The target is the Rpn family recombination-promoting nuclease/putative transposase from Lactobacillus pasteurii.

Target sequence: MAEKDKVEKLFFSHRDIFADVFNCCVFNGRQAVDSKKLVDSDTESQYSDHQNQHHTQFRDLVKGYQEGKRTLVLFGIENQSKVDSLMPARVLNYNISSYAKQFGSGADKLYPVMTIVLYFGQKRWKASRKLEDLFDLENFPELKQYMPKMEIKVVEV

Starting binder sequence: MTKEEKLKALIEELRQAIKDFNRYDAEYDAAEEAGDDDGKDEAARKMLASLLVDIEKFAEILRLLD

Predicted starting complex, target first:
């Protein structure tokens, strides 16, 4: 059932390939991510809280970007085979979950979390990539400028 | 309450809101598999409501730590 998904997940789990995805798609070809500084994150990659595992969760492909013992960024890849109109909300929730863990560990300054979506589906990703588009503002369109804003990166493979 | 006690309470509230979002996400998936359009819409509304609590508690924690 998941042979194709397993092969794709294994391929993108390699540090060099993981780094290439972010360098290509987030950093516009600049070699910002050094694959030698990527480390698997046990906290984000464990099989706890499986309520959202049904959708191929980004916690399966999560790596910390480290300088010595200091984490500078947490990078995540969420694999998707179907268009998901709620993906901006799901990505933000996963990112906030990581920030909550940082607070729980005593952090007073957060390192950023950057999650991208790798989309392997046959149809174009036509759903909005912006969190603010999920709010029903038909009656008060002026309120859009005051909604929480986040844009996800979707890479159509 | 002390600053430390307020912080711990806020972190726990944030964790609970994340759990609520995850529960409604599972309900959305179940409704989608069942072809239950009304159930999907209700779960989506609950997911977004829980996300707004996540955002609020995250902001409250940052203000407390400032």
């Amino acid at each position: 059932m998941a042979e194709k998904d397993k092969v794709e997940k294994l391929f993108f789990s390699h540090r060099d390939i993981f780094a290439d995805v972010f360098n290509c798609c987030v950093f516009n070809g600049r070699q910002a991510v050094d694959s030698k500084k990527l480390v698997d994150s046990d906290t984000e990659s464990q099989y706890s809280d499986h309520q959202n595992q049904h959708h191929t969760q980004f916690r399966d492909l999560v790596k910390g970007y480290q300088e010595g013992k200091r984490t500078l960024v947490l990078f995540g890849i969420e694999n998707q085979s179907k268009v998901d109109s709620l993906m901006p909300a799901r990505v933000l929730n996963y990112n906030i979950s990581s920030y909550a863990k940082q607070f729980g560990s005593g952090a007073d300054k957060l390192y950023p979390v950057m999650t991208i979506v790798l989309y392997f589906g046959q149809k174009r990703w036509k759903a909005s990539r912006k969190l603010e588009d999920l709010f029903d503002l038909e009656n008060f369109p002026e309120l859009k400028q005051y909604m929480p804003k986040m844009e996800i990166k979707v890479v159509e493979v | 309450m002390t600053k430390e006690e307020k912080l711990k309470a806020l972190i726990e509230e944030l964790r609970q809101a994340i759990k609520d979002f995850n529960r409604y996400d599972a309900e959305y998936d179940a409704a989608e598999e069942a072809g239950d359009d009304d159930g999907k819409d209700e779960a989506a509304r609950k997911m977004l409501a829980s996300l707004l609590v996540d955002i609020e508690k995250f902001a409250e924690i940052l203000r407390l730590l400032d």

All structures and effects described here come from computation, and none was measured by experiment.

## Binder positions 19 and 51

The first mutant changes lysine 19 to valine and leucine 51 to alanine, and is predicted to bind more weakly. Position 19 makes no lasting contact either way. Leu51, on the binder's second helix, lies against the target's Ala89, Leu92 and Asn93, whereas alanine only grazes Ala89 and Leu92. Lost hydrophobic packing is the likely cost, and the starting binder remains the working design.

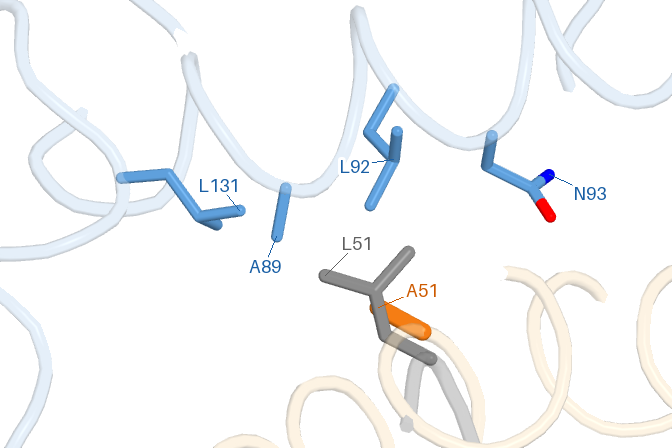
Leucine 51 to alanine near target Ala89, Leu92 and Asn93, with the old side chain gray, the new one orange and target residues blue. Dashes in these pictures mark polar contacts in a single prediction; a bond that most other predictions lack is treated as absent in the text.

## Binder position 58

Changing phenylalanine 58 to valine greatly improves predicted binding. The ring touches the target's Tyr99, Phe103 and Leu110, while valine reaches only Phe103. Contacts also shift elsewhere, with binder Ala44 meeting target Leu86 and binder Leu14 leaving target Ile96. Perhaps the smaller side chain lets the helices settle better. This becomes the working design.

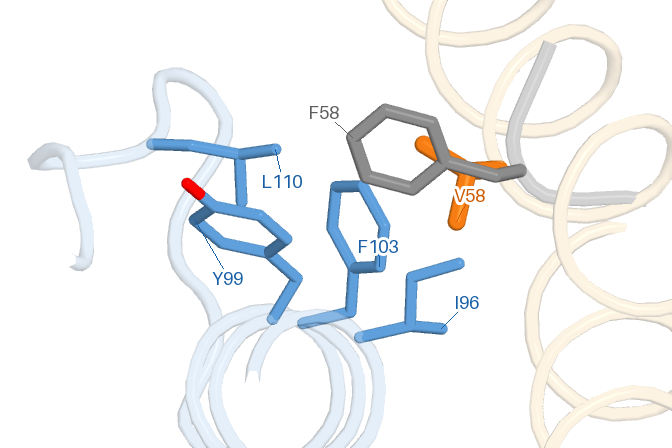
Phenylalanine 58 to valine near target Tyr99, Phe103 and Leu110.

## Binder positions 28 and 29

Tyrosine 28 to leucine with aspartate 29 to glutamate is computed to be unfavorable and is dropped. On the first helix, leucine keeps little of the tyrosine's contact with target Leu86. Glutamate preserves the charge but trades a salt bridge to target Arg90 for a hydrogen bond to target His54. Either loss could be responsible.

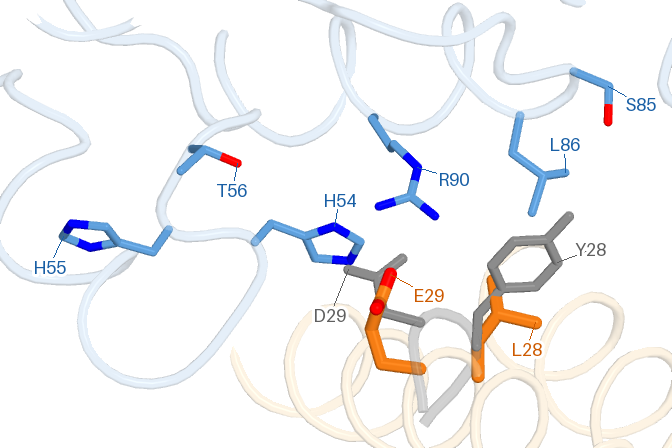
Tyrosine 28 to leucine and aspartate 29 to glutamate near target His54, Leu86 and Arg90.

## Binder positions 25 and 26

With aspartate 25 to alanine and alanine 26 to valine, the binder is predicted to bind more tightly. The contacts do not explain this: Ala25 gives up a salt bridge and only brushes target Arg90, and position 26 has no stable partner before or after. That salt bridge appears dispensable. Both mutations enter the working design.

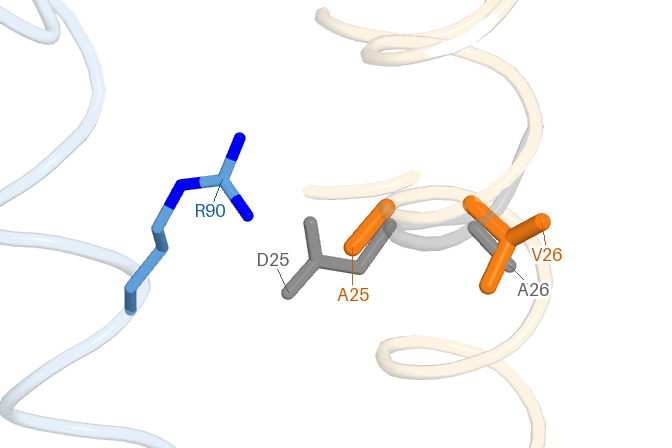
Aspartate 25 to alanine and alanine 26 to valine near target Arg90.

## Binder positions 25 and 44

Combining alanine 25 to leucine with alanine 44 to glycine sharply reduces predicted binding. Leu25 rests against target Arg90, but binder Met47 loses its own contact with that arginine. Gly44 nearly lets go of target Leu86, and glycine tends to loosen a helix. Crowding, flexibility or both may be at work, and neither mutation is kept.

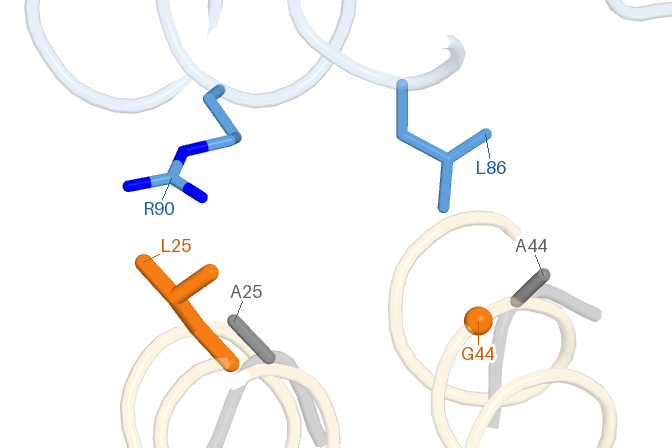
Alanine 25 to leucine and alanine 44 to glycine near target Leu86 and Arg90.

## Binder position 47

Methionine 47 to aspartate is computed to be strongly unfavorable and is rejected. Methionine lies along the target's Leu86 and Arg90. The mutant adopts a different pose, with Asp47 touching target Cys24 and close to the like charge of target Asp20. A short, charged group probably cannot replace methionine's nonpolar surface at the original site.

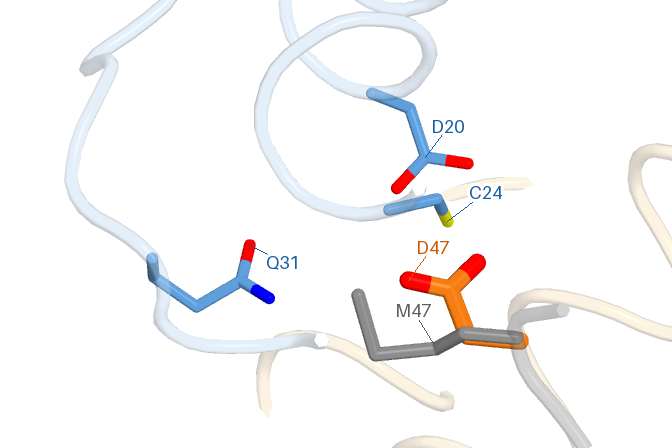
Methionine 47 to aspartate near target Asp20 and Cys24, with the old binder laid onto the new pose.

## Binder positions 52 and 62

A mutant carrying leucine 52 to alanine and leucine 62 to phenylalanine is predicted to bind much more weakly. Ala52 no longer reaches target Phe135, and nearby binder Leu48 and Leu51 lose target Leu134 and Leu131, respectively. Phe62 keeps the leucine's partners, target Phe103 and Leu110. The shortening at 52 is the more obvious suspect, though the ring may contribute. The working design stands.

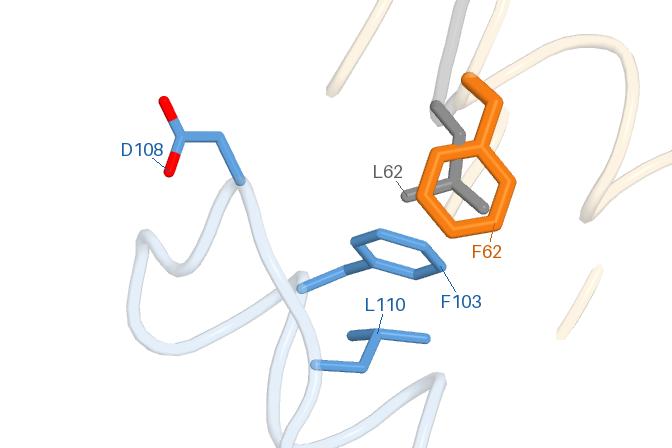
Leucine 62 to phenylalanine near target Phe103 and Leu110.

## Binder positions 14 and 62

For leucine 14 to isoleucine with leucine 62 to methionine, predicted binding is greatly reduced. Leu14 meets the target's Ala100 and Phe103, but isoleucine merely skims Ile96 and Ala100. Met62 loses target Leu110, and binder Val58 comes away from Phe103. Both mutations preserve hydrophobicity, so shape seems to matter here. They are discarded.

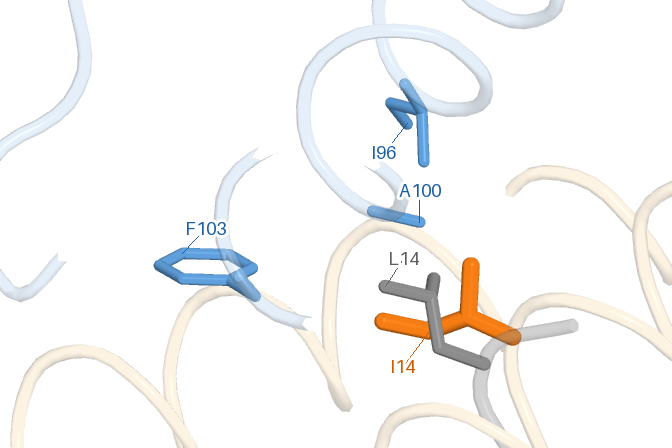
Leucine 14 to isoleucine near target Ile96, Ala100 and Phe103.

## Binder positions 22 and 47

Asparagine 22 to glutamate together with methionine 47 to glutamine is computed to be highly unfavorable and is set aside. The mutant cannot be placed reliably, so its contacts are unknown. The mutations replace both the asparagine that hydrogen bonds to target Asn93 and the methionine against target Leu86 and Arg90. The outcome fits a need for nonpolar bulk at 47, without isolating it.

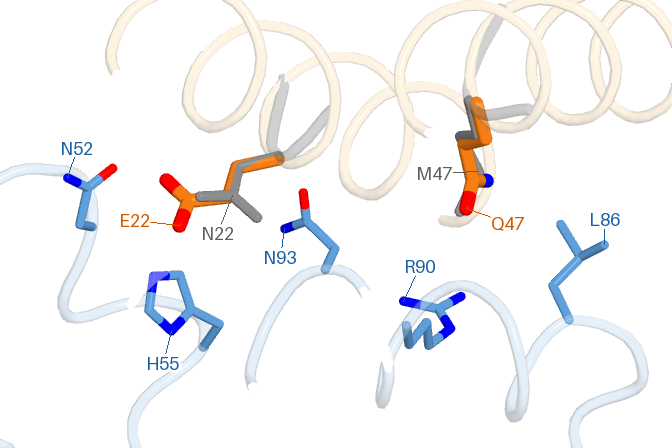
Asparagine 22 to glutamate and methionine 47 to glutamine near target Leu86, Arg90 and Asn93, laid onto the earlier design's pose.

## Binder positions 13 and 58

Glutamate 13 to glutamine, paired with valine 58 to phenylalanine, is predicted to bind far more weakly. Neither residue at 13 engages the target. The restored ring regains target Tyr99 and Leu110, while binder Leu51 loses target Leu131. As in the earlier comparison at 58, the residue touching more of the target fares worse. Valine stays, as does Glu13.

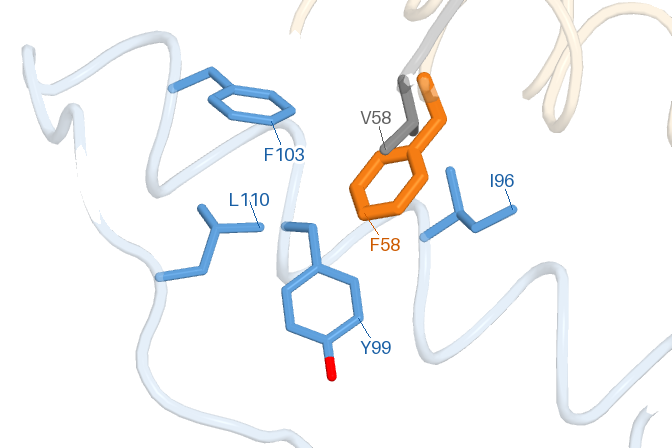
Valine 58 to phenylalanine near target Tyr99, Phe103 and Leu110.

## Binder positions 25 and 65

Predicted binding falls steeply with alanine 25 to glycine and leucine 65 to serine. Gly25 exchanges a faint contact with target Arg90 for one with target Gln57, and may destabilize the first helix. Ser65 loses the leucine's hold on target Phe103 and scarcely reaches Asp108, plausibly uncovering hydrophobic surface. Neither is carried forward.

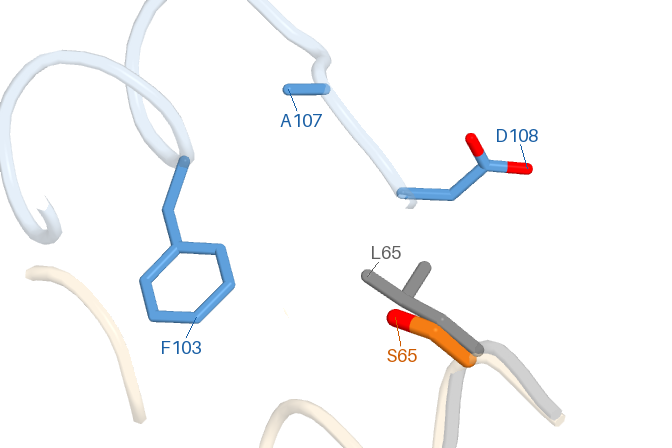
Leucine 65 to serine near target Phe103 and Asp108.

## Binder positions 11 and 54

Isoleucine 11 to leucine with aspartate 54 to serine is computed to be favorable. Leu11 adds target Ala100 to the existing contact with Phe103. Ser54 still touches target Ile96, but no longer holds a charge against that hydrophobic side chain. Either could help, despite binder Met47 losing target Arg90 and binder Leu51 losing target Leu131. Both join the working design.

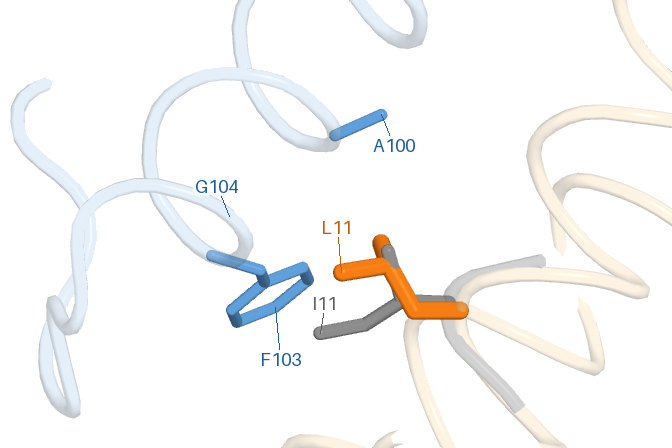
Isoleucine 11 to leucine near target Ala100 and Phe103.

## Binder positions 11 and 61

When leucine 11 to phenylalanine accompanies isoleucine 61 to leucine, predicted binding is reduced. Phe11 keeps the target's Ala100 and Phe103 and adds Gly104, while position 61 touches Phe103 either way. No lost contact explains the result, though the ring may be too bulky against the target helix. The pair is dropped.

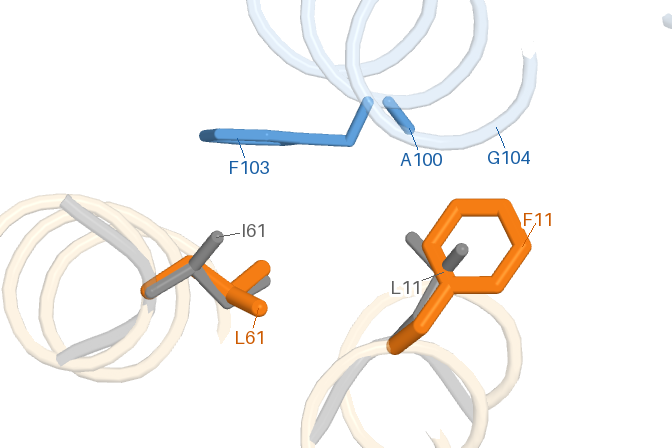
Leucine 11 to phenylalanine and isoleucine 61 to leucine near target Ala100, Phe103 and Gly104.

## Binder positions 47 and 51

The mutant with methionine 47 to alanine and leucine 51 to phenylalanine is predicted to bind much more weakly. No dependable pose emerges. Alanine would probably fall short of target Leu86, and a ring could crowd the space by target Ala89, Leu92 and Asn93. Met47 and Leu51 are retained.

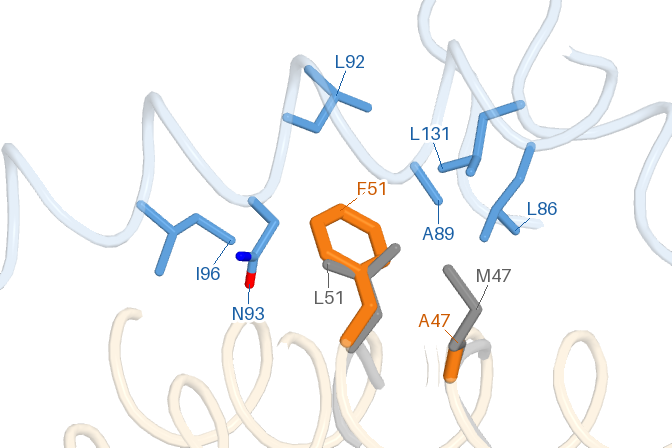
Methionine 47 to alanine and leucine 51 to phenylalanine near target Leu86, Ala89, Leu92 and Asn93.

## Binder positions 44 and 61

Alanine 44 to proline with isoleucine 61 to leucine leaves predicted binding essentially unchanged, and neither is adopted. Proline makes fuller contact with target Leu86, and Leu61 still meets target Phe103. Leu61 thus looks tolerable, which points to Phe11 as the likelier liability when those two were combined.

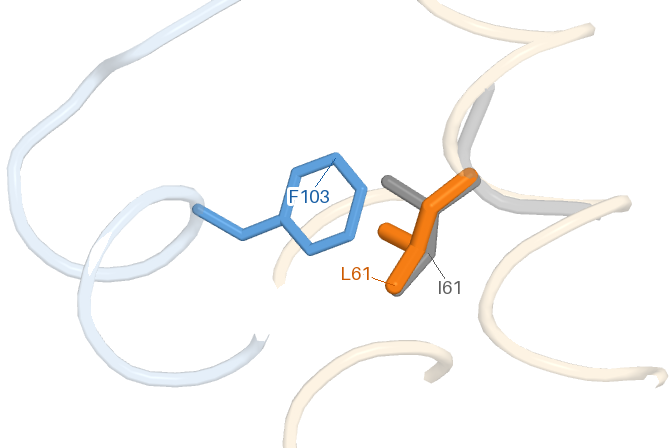
Isoleucine 61 to leucine beside target Phe103.

## Binder positions 32 and 33

After glutamate 32 to aspartate and glutamate 33 to aspartate, predicted binding is about the same. Asp32 forms a salt bridge with target Lys82, which glutamate only brushes, and position 33 stays out of contact. An ion pair at the interface's edge may gain little in competition with water. The glutamates stay.

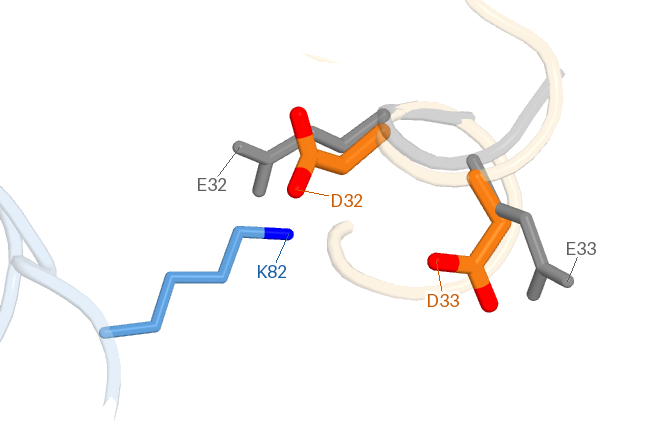
Glutamate 32 to aspartate and glutamate 33 to aspartate near target Lys82.

## Binder position 15

Arginine 15 to tyrosine has no clear effect on predicted binding and is not kept. Arginine hardly reaches target Gly104, whereas tyrosine lies against target Ala100 and hydrogen bonds to its backbone. Binder Leu11 loses Ala100, however, so the changes may cancel.

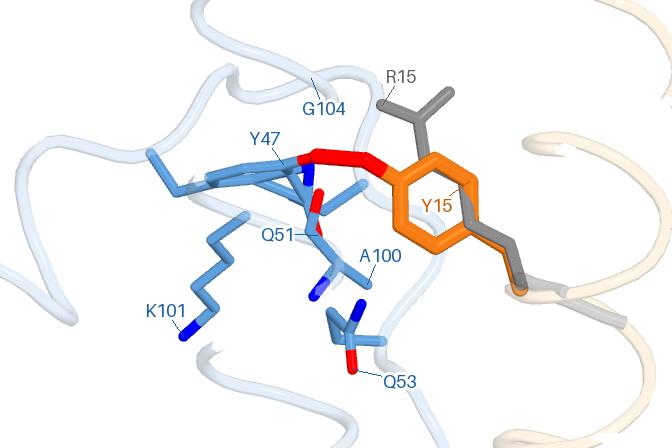
Arginine 15 to tyrosine near target Ala100 and Gly104.

## The final design and what the target wants

The best design carries isoleucine 11 to leucine, aspartate 25 to alanine, alanine 26 to valine, aspartate 54 to serine and phenylalanine 58 to valine. It has a confidently modelled interface and is predicted to bind far more tightly than the starting binder.

Final binder sequence: MTKEEKLKALLEELRQAIKDFNRYAVEYDAAEEAGDDDGKDEAARKMLASLLVSIEKVAEILRLLD

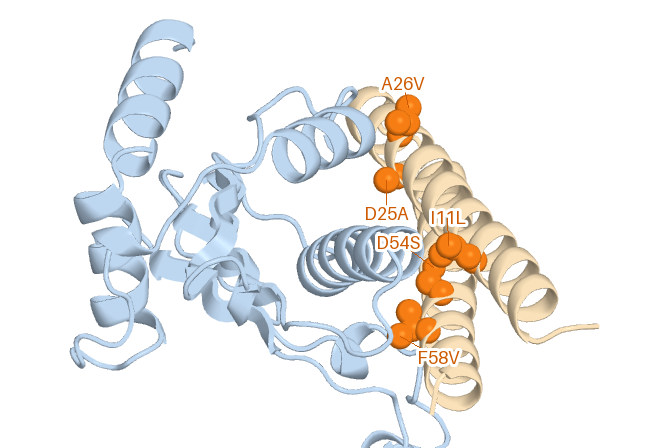
The whole final complex, with the target pale blue, the binder pale orange and side chains that differ from the start as orange spheres.

The predictions favor a largely aliphatic binder face with closely matched side-chain sizes. Around the target's Ala100, Phe103 and Leu110, that means binder leucines at 11, 14, 62 and 65, isoleucine or leucine at 61, and a compact valine at 58. Further along, binder Met47 covers target Leu86, Leu51 fits against Ala89, Leu92 and Asn93, and Leu48 and Leu52 reach Leu134 and Phe135. Binder Ile18 and Phe21 also line the interface but were never varied.

The favored design keeps polar links from binder Asn22 to target Asn93 and from binder Asp29 to target Arg90, with small, uncharged residues at 25 and 54. Most of these preferences come from paired mutations and are tentative. The clearest things to avoid are phenylalanine at 58 and aspartate at 47. The predictions also caution against glycine in the helices, rings at 11 or 51, and shortening the leucines at 51, 52 and 65.